How does a small helical protein hold on to a surface that is part oily and part polar? The site in question, on a VapC family toxin from an Acetobacteraceae type II toxin-antitoxin system, spreads across helices and loops, mixing aromatic rings and prolines with charged side chains and exposed backbone. A partner has to cover the nonpolar parts while making up for the water it takes from the polar ones.

The target sequence is: MTPVVPDASVALAWYVEEPESTRAAQLQSGSVPLMAPTFLQVEVANAMAMHMRRRRPIPLDYPEAALRELRSGGIAWTPDSLLIDSAAAIARRHLHPVHDCLYLALARREEAMLATFDRRLAALAEALAIPLWSPDDVQETP

The starting design, a 75-residue minibinder, is: SFRAMLREMEKFFPELRRLVRAMKREGHSEEDIAHFARFNEKKMQIKIEQRIKDEEEAEELLRILGDEIEKIIAQ

Co-folded model of the target and the binder:
Amino acid sequence: MTPVVPDASVALAWYVEEPESTRAAQLQSGSVPLMAPTFLQVEVANAMAMHMRRRRPIPLDYPEAALRELRSGGIAWTPDSLLIDSAAAIARRHLHPVHDCLYLALARREEAMLATFDRRLAALAEALAIPLWSPDDVQETP
Amino acid sequence: SFRAMLREMEKFFPELRRLVRAMKREGHSEEDIAHFARFNEKKMQIKIEQRIKDEEEAEELLRILGDEIEKIIAQ
Repeated sequence: MTPVVPDASVALAWYVEEPESTRAAQLQSGSVPLMAPTFLQVEVANAMAMHMRRRRPIPLDYPEAALRELRSGGIAWTPDSLLIDSAAAIARRHLHPVHDCLYLALARREEAMLATFDRRLAALAEALAIPLWSPDDVQETP
Repeated sequence: SFRAMLREMEKFFPELRRLVRAMKREGHSEEDIAHFARFNEKKMQIKIEQRIKDEEEAEELLRILGDEIEKIIAQ
């Protein structure tokens, strides 16, 4: 089964209600192998901190609980140091933020699909011939 | 499998109860608390429906889930 790399937009939707949360839950609940750069943990932590600043209706210790679940939820973690040279090359060539390119670098390295709700990142993945995950693809691999 | 899902639910319920109680202590409205609990219930419902193919087993797990969520919201 082809692995899937979720970016921060997908992972955040697992823990904070977003319009795409049902679709994100379909990925999380499936049997598809998940892998991610360790930077995903930093991005989710930052996003949770911003939700606390916006006074969203979540408990004060929820960011810690969410990160604990993320770390133990079965994602295969790849150190960012293994990805950064490739990510920087992508970022320079396509003028895209390097932190987003970590997900592309991993997906390409592992011949995985990318899962993202970010339209700009999705467009870049397509330009790089990196397949995009969708809920209809849970049962099939390319 | 059914047993693996039950084991996961046994970890899920105490954590959700703890979070809901924290929301109550922090003064969140009953509406916001219920919404938070139901968001987490929906995630578990999707997981059950995708992983449990036997209709009777899935229905039983969904019943257990619904009953516990109602208790968590009501205290």

All the structures and outcomes here come from computation, and none has been checked at the bench. Each candidate is built from the leading design at that point, the incumbent, and compared with it. Replacements are always in the binder, which meets the target through its first two helices and the loop between them.

What happens when R51->K exchanges one positive side chain for another? The replacement is predicted to be neutral, and the incumbent stays. In the second helix, R51 donates a hydrogen bond to the backbone of target S29, whereas lysine only brushes S29 and G30. Binder M23 meanwhile gains contact with target P57. The lost bond seems to be worth little, or else is offset.

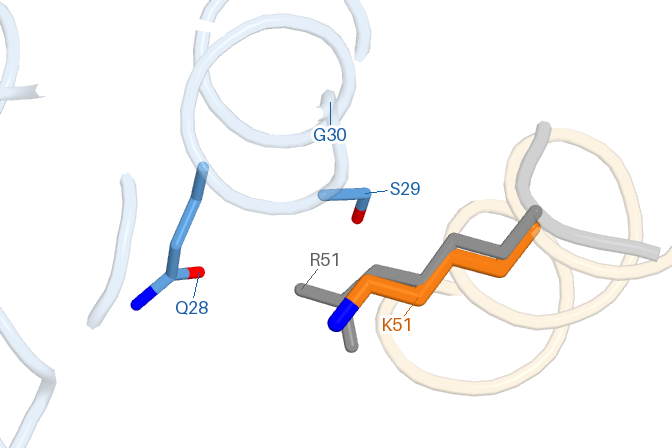
R51->K beside target Q28, S29 and G30, with the old side chain in gray, the new one in orange and target residues in blue. Throughout, dashed lines are the polar contacts of just the one model drawn; only those that persist from model to model count as bonds in the text.

How does L19->H/M23->R/F36->N/K43->Y fare? It ranks far worse, with no reliable binding pose. In the incumbent, L19 and M23 of the first helix and F36 of the second gather around target P59, while K43 hydrogen-bonds to the backbone of target W14. Polar groups are probably a poor cover for a proline ring, though the loss of the lysine could matter too.

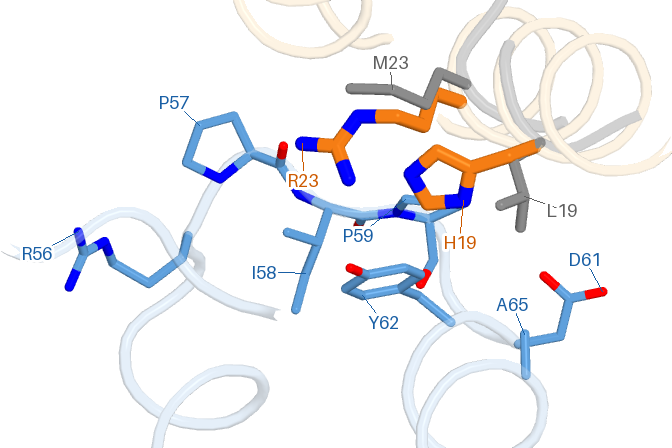
L19->H and M23->R near target P59 and Y62, with the candidate overlaid on the incumbent's pose.

What does N40->H do in the second helix? It is predicted to be advantageous, and this candidate becomes the incumbent. Asparagine hardly reaches target Y62, but histidine both rests against it and forms a hydrogen bond with it. A small polar ring plausibly suits tyrosine, which offers an aromatic surface and a hydroxyl together.

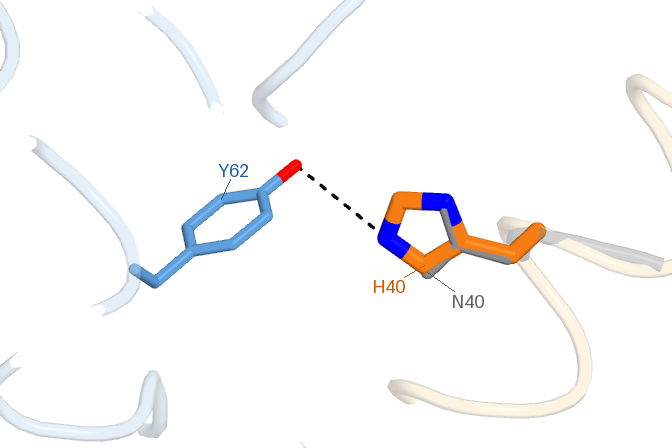
N40->H next to target Y62.

Does K11->A make a difference? It is predicted to be tolerated, without gain, so K11 is kept. Neither lysine nor alanine at this first-helix position stays in touch with the target, which fits the unchanged ranking.

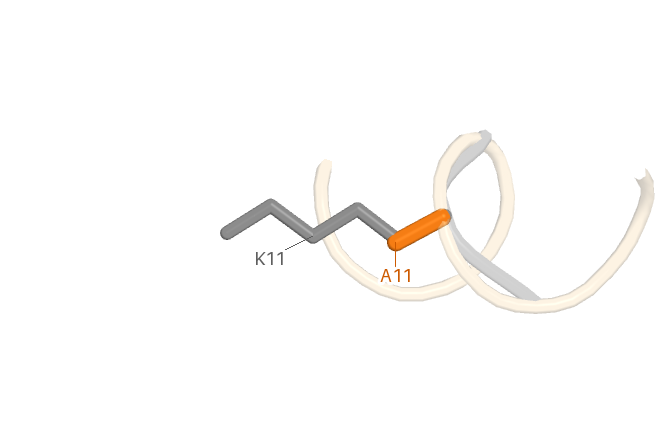
K11->A, with no target residue near enough to be drawn.

What comes of E15->M/A22->S/E26->R/K47->R? Predicted affinity falls sharply. Methionine gives up the salt bridge from E15 to target R68. Arginine at 26 still touches target L60, but loses the glutamate's hydrogen bond to that residue's backbone and its contact with P59. Serine adds a hydrogen bond to target D61, and R47 lies against target S29 as the lysine did. The losses apparently outweigh the new bond, although no single replacement can be blamed.

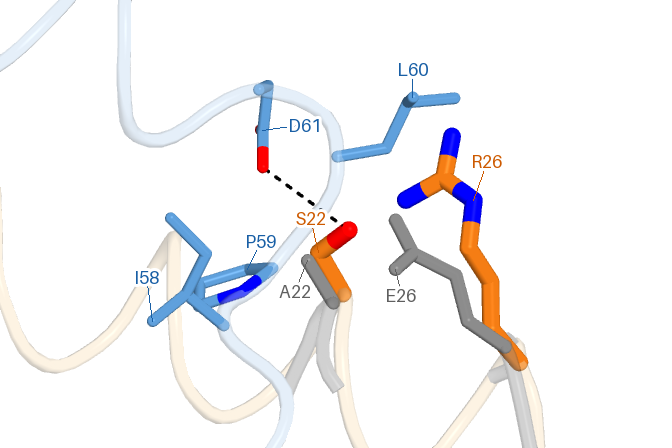
E26->R and A22->S beside target P59, L60 and D61.

How does the second helix take F36->L/I46->H? The pair is predicted to be severely damaging, and the binder finds no dependable placement. F36 normally covers target I58, P59 and Y62, while I46 sits on a target helix at T22, A25 and Q26. Leucine is still nonpolar but lacks the broad ring, and histidine is more polar than isoleucine. Either change could loosen the fit.

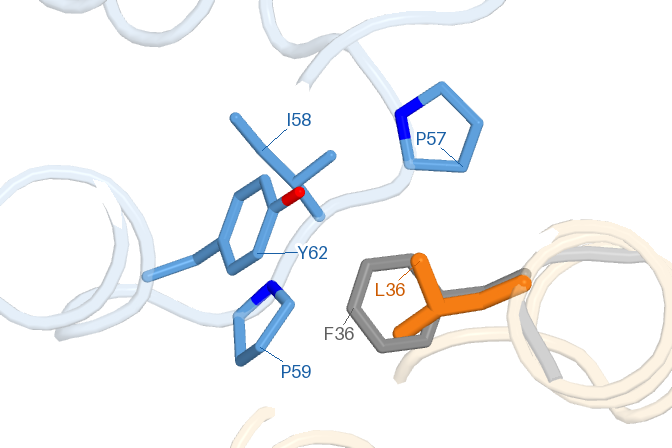
F36->L near target I58, P59 and Y62, with the candidate superimposed on the incumbent's pose.

Where does R18->I/L19->M/F36->V/K43->R rank? Far below the incumbent, and its position on the target is uncertain. Isoleucine cannot make the salt bridge that R18 forms with target D61, and valine is much smaller than the ring at 36. The other replacements are chemically milder, but they alter residues that meet target P59, Y62 and W14, so they cannot be cleared.

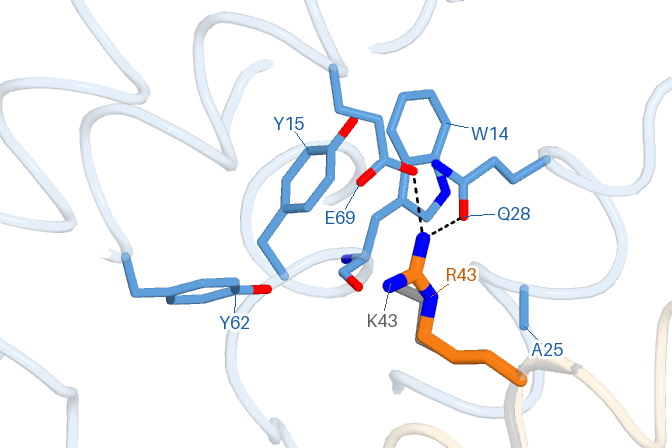
K43->R with target W14, Y15, A25 and Q28 among its neighbors.

What is the effect of A22->W in the first helix? It is predicted to be strongly deleterious. Alanine just grazes target P59 and D61, and the far larger tryptophan manages only a graze of D61. Binder E26 loses contact with P59, while R18 is no longer near the like charge of target R68. The ring may be crowding this helix off its seat, though these modest shifts do not fully explain the size of the drop.

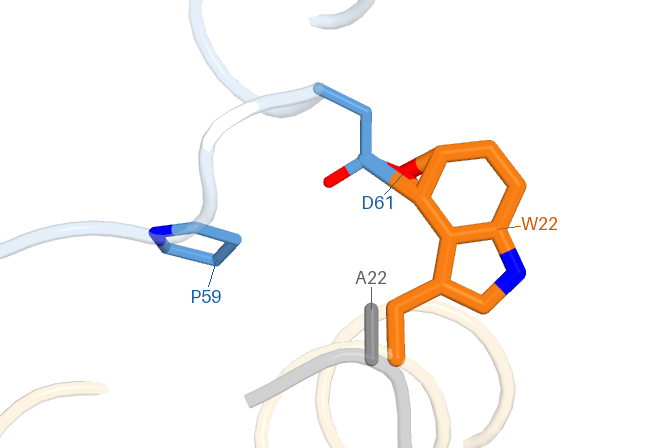
A22->W beside target P59 and D61.

What about K24->Y/H35->R? Predicted affinity rises, and both replacements pass into the new incumbent. In the second helix, H35 hydrogen-bonds to target E17, and arginine turns that link into a salt bridge. Position 24, in the first helix, has no lasting target contact with either side chain. Charge pairing is the likelier explanation, but the two replacements are not tried separately.

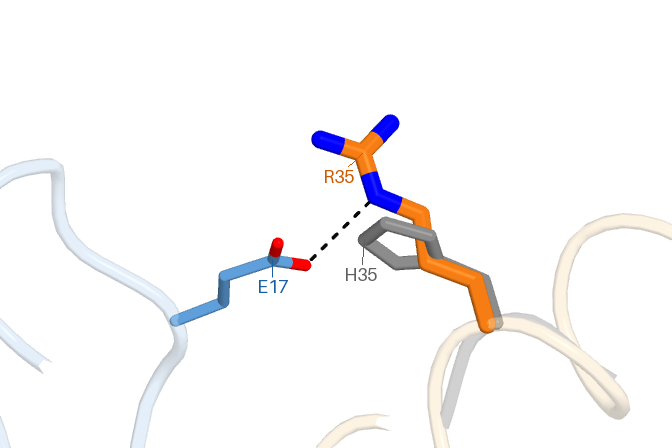
H35->R next to target E17.

How does D32->E/F39->Q/K43->A/K47->A compare? It ranks much worse, and no convincing complex emerges. F39 ordinarily spreads across the target from W14 to E17, a surface that glutamine is probably too polar and slender to cover. The alanines remove the side chains that reach target W14 and S29, and glutamate lengthens the one beside target P57. The damage may be shared among them.

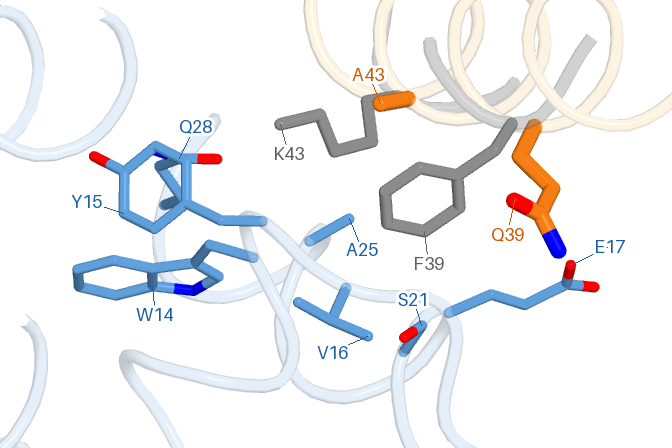
F39->Q and K43->A near target W14, Y15, V16 and E17, with the candidate laid over the incumbent's pose.

What follows from M23->W/H28->L/D32->M/I46->Y? The set is predicted to be highly damaging, leaving the binding mode unresolved. M23, the loop residue H28 and D32 normally enclose the target loop at P57 and P59, while I46 meets the target helix around A25. The new side chains offer more nonpolar surface, but perhaps in shapes that these places cannot accommodate.

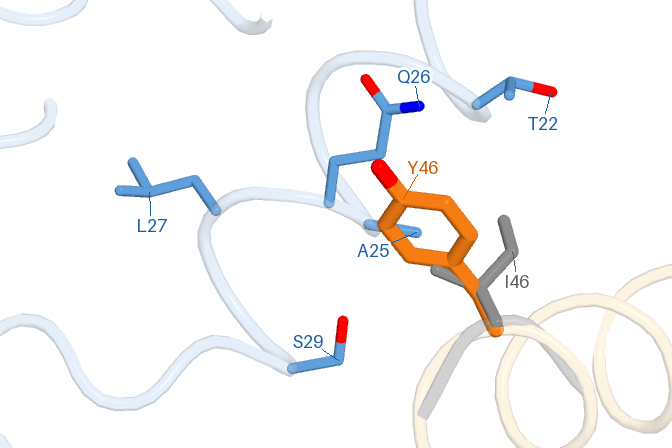
I46->Y near target T22, A25 and Q26, with the candidate placed in the incumbent's pose.

How does E26->H turn out? It ranks worse. Near the end of the first helix, histidine keeps the contact with target L60 but loses both P59 and the hydrogen bond to the L60 backbone, just as arginine did. A carboxylate is a good acceptor for a backbone NH, which probably explains the preference for glutamate.

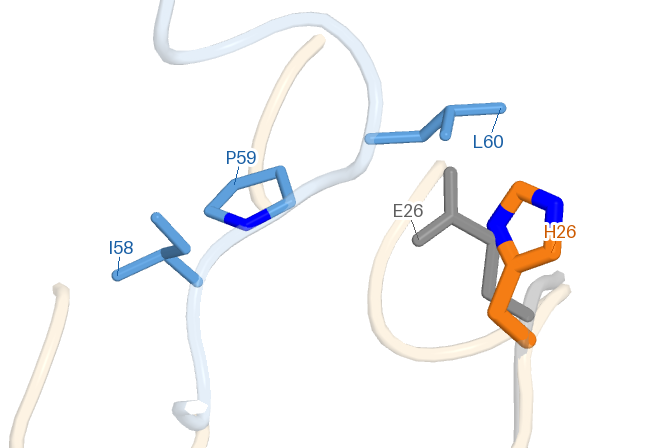
E26->H beside target I58, P59 and L60.

What is the result of R18->N/F36->Y? Predicted affinity drops steeply. Asparagine no longer reaches the target, so the salt bridge to D61 disappears, while tyrosine keeps the phenylalanine's contacts with target I58, P59 and Y62. Elsewhere, binder E15 loses its salt bridge to R68, F39 its contact with W14, and H40 its hydrogen bond to Y62. Either the missing charge or the added hydroxyl could be unsettling the interface.

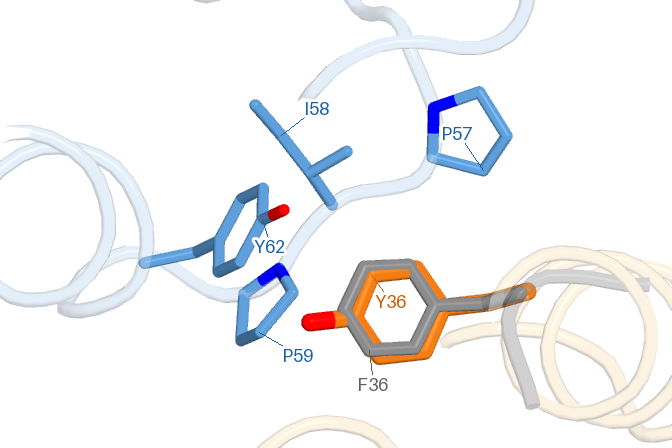
F36->Y among target P57, I58, P59 and Y62.

What does L19->F/K42->M/I46->V/K47->A bring? The combination is predicted to be beneficial and is carried forward whole. F19 keeps the leucine's contacts with target P59 and Y62 and extends to D61 and A65. M42 settles against target S21 and T22, where lysine only skimmed T22. Valine retains target A25 and Q26 but gives up T22, and A47 all but leaves target S29, which binder R51 now leans against. The salt bridge from E15 to target R68 goes, as does the contact of F39 with target S21. Broader nonpolar coverage plausibly pays for these losses, though the credit cannot be divided.

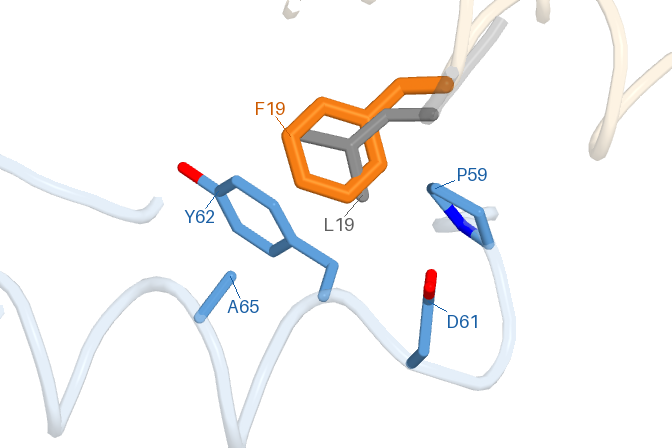
L19->F with target P59, D61, Y62 and A65.

What happens with D32->F/H40->Y? The candidate ranks far worse and has no trustworthy docked arrangement. D32 lies against target P57, and H40 provides the hydrogen bond to target Y62. Both replacements are bulkier, and tyrosine puts its polar group farther out than histidine does, so crowding at either position is a reasonable guess.

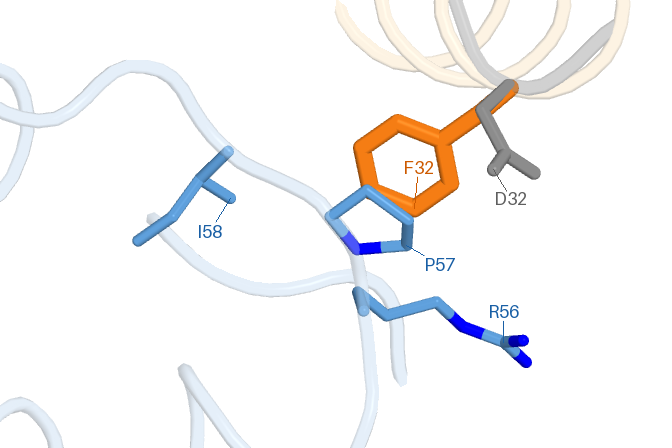
D32->F near target R56, P57 and I58, with the candidate overlaid on the incumbent's pose.

How does the first helix respond to E15->V/E26->Y? The pair is predicted to be deleterious. By now E15 has only a glancing contact with target A65, and valine has no consistent contact at all. Tyrosine abandons target P59, L60 and the backbone hydrogen bond. Position 26 is the likelier cause, given the earlier result with histidine alone.

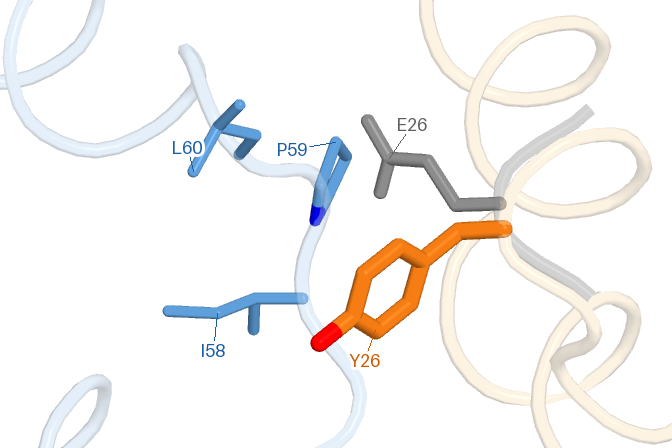
E26->Y beside target I58, P59 and L60.

What does F39->L change? Predicted affinity falls a long way. Leucine still meets target Y15, V16 and E17, but no longer W14. Farther along the helix, M42 gains contact with target A25, and Q50 takes over from R51 in resting against target S29. Nonpolar character alone seems insufficient here, and the reach and flat face of the ring are probably what count.

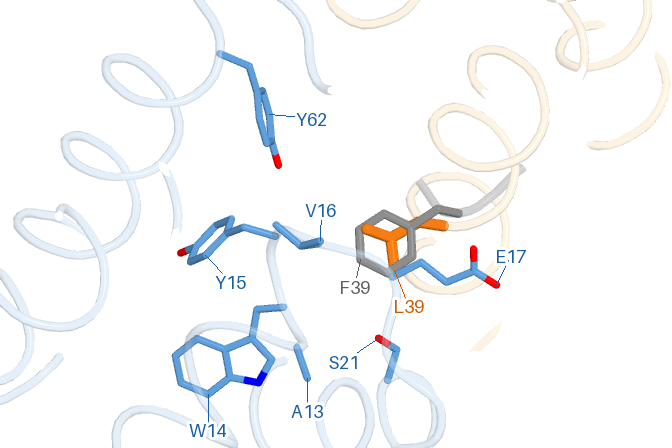
F39->L among target W14, Y15, V16 and E17.

The best design overall therefore carries L19->F/K24->Y/H35->R/N40->H/K42->M/I46->V/K47->A. It ranks far better than the starting design, and its interface is predicted with confidence.

Its sequence is: SFRAMLREMEKFFPELRRFVRAMYREGHSEEDIARFARFHEMKMQVAIEQRIKDEEEAEELLRILGDEIEKIIAQ

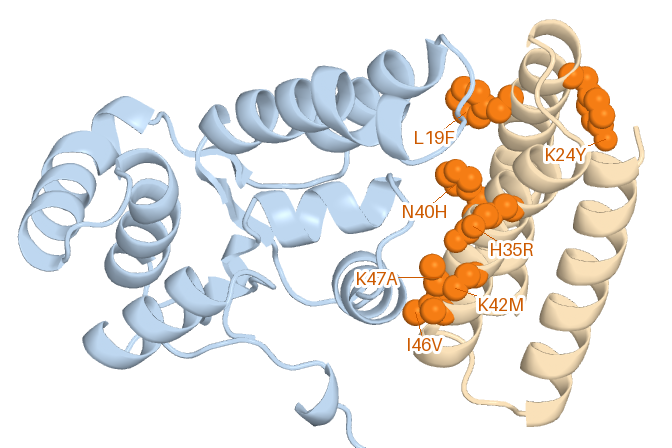
The whole final complex, with the target in pale blue, the binder in pale orange and the side chains that differ from the start as orange spheres.

So what does this target want from a binder? The predictions favor aromatic cover for two patches: binder F39 over target W14 to E17, and binder F19 and F36, supported by M23, around target P59 and Y62. The case for F39 is the most direct, since F19 arrives with other replacements and F36 is only ever changed in combination. They also favor moderately sized nonpolar side chains, M42 and V46, along the target helix from S21 to Q26.

Among polar residues, the predictions favor histidine at binder position 40 for target Y62 and glutamate at 26 for the backbone of target L60. With less certainty, they favor arginines at 18 and 35 opposite target D61 and E17. Binder K43, Q50 and R51 add hydrogen bonds to the target backbone, although position 51 tolerates lysine and position 11, away from the interface, tolerates alanine. The predictions argue against shrinking F39, putting a large ring at 22 and giving up the carboxylate at 26. More tentatively, they discourage polar replacements in the nonpolar cluster around target P59 and extra bulk beside target P57.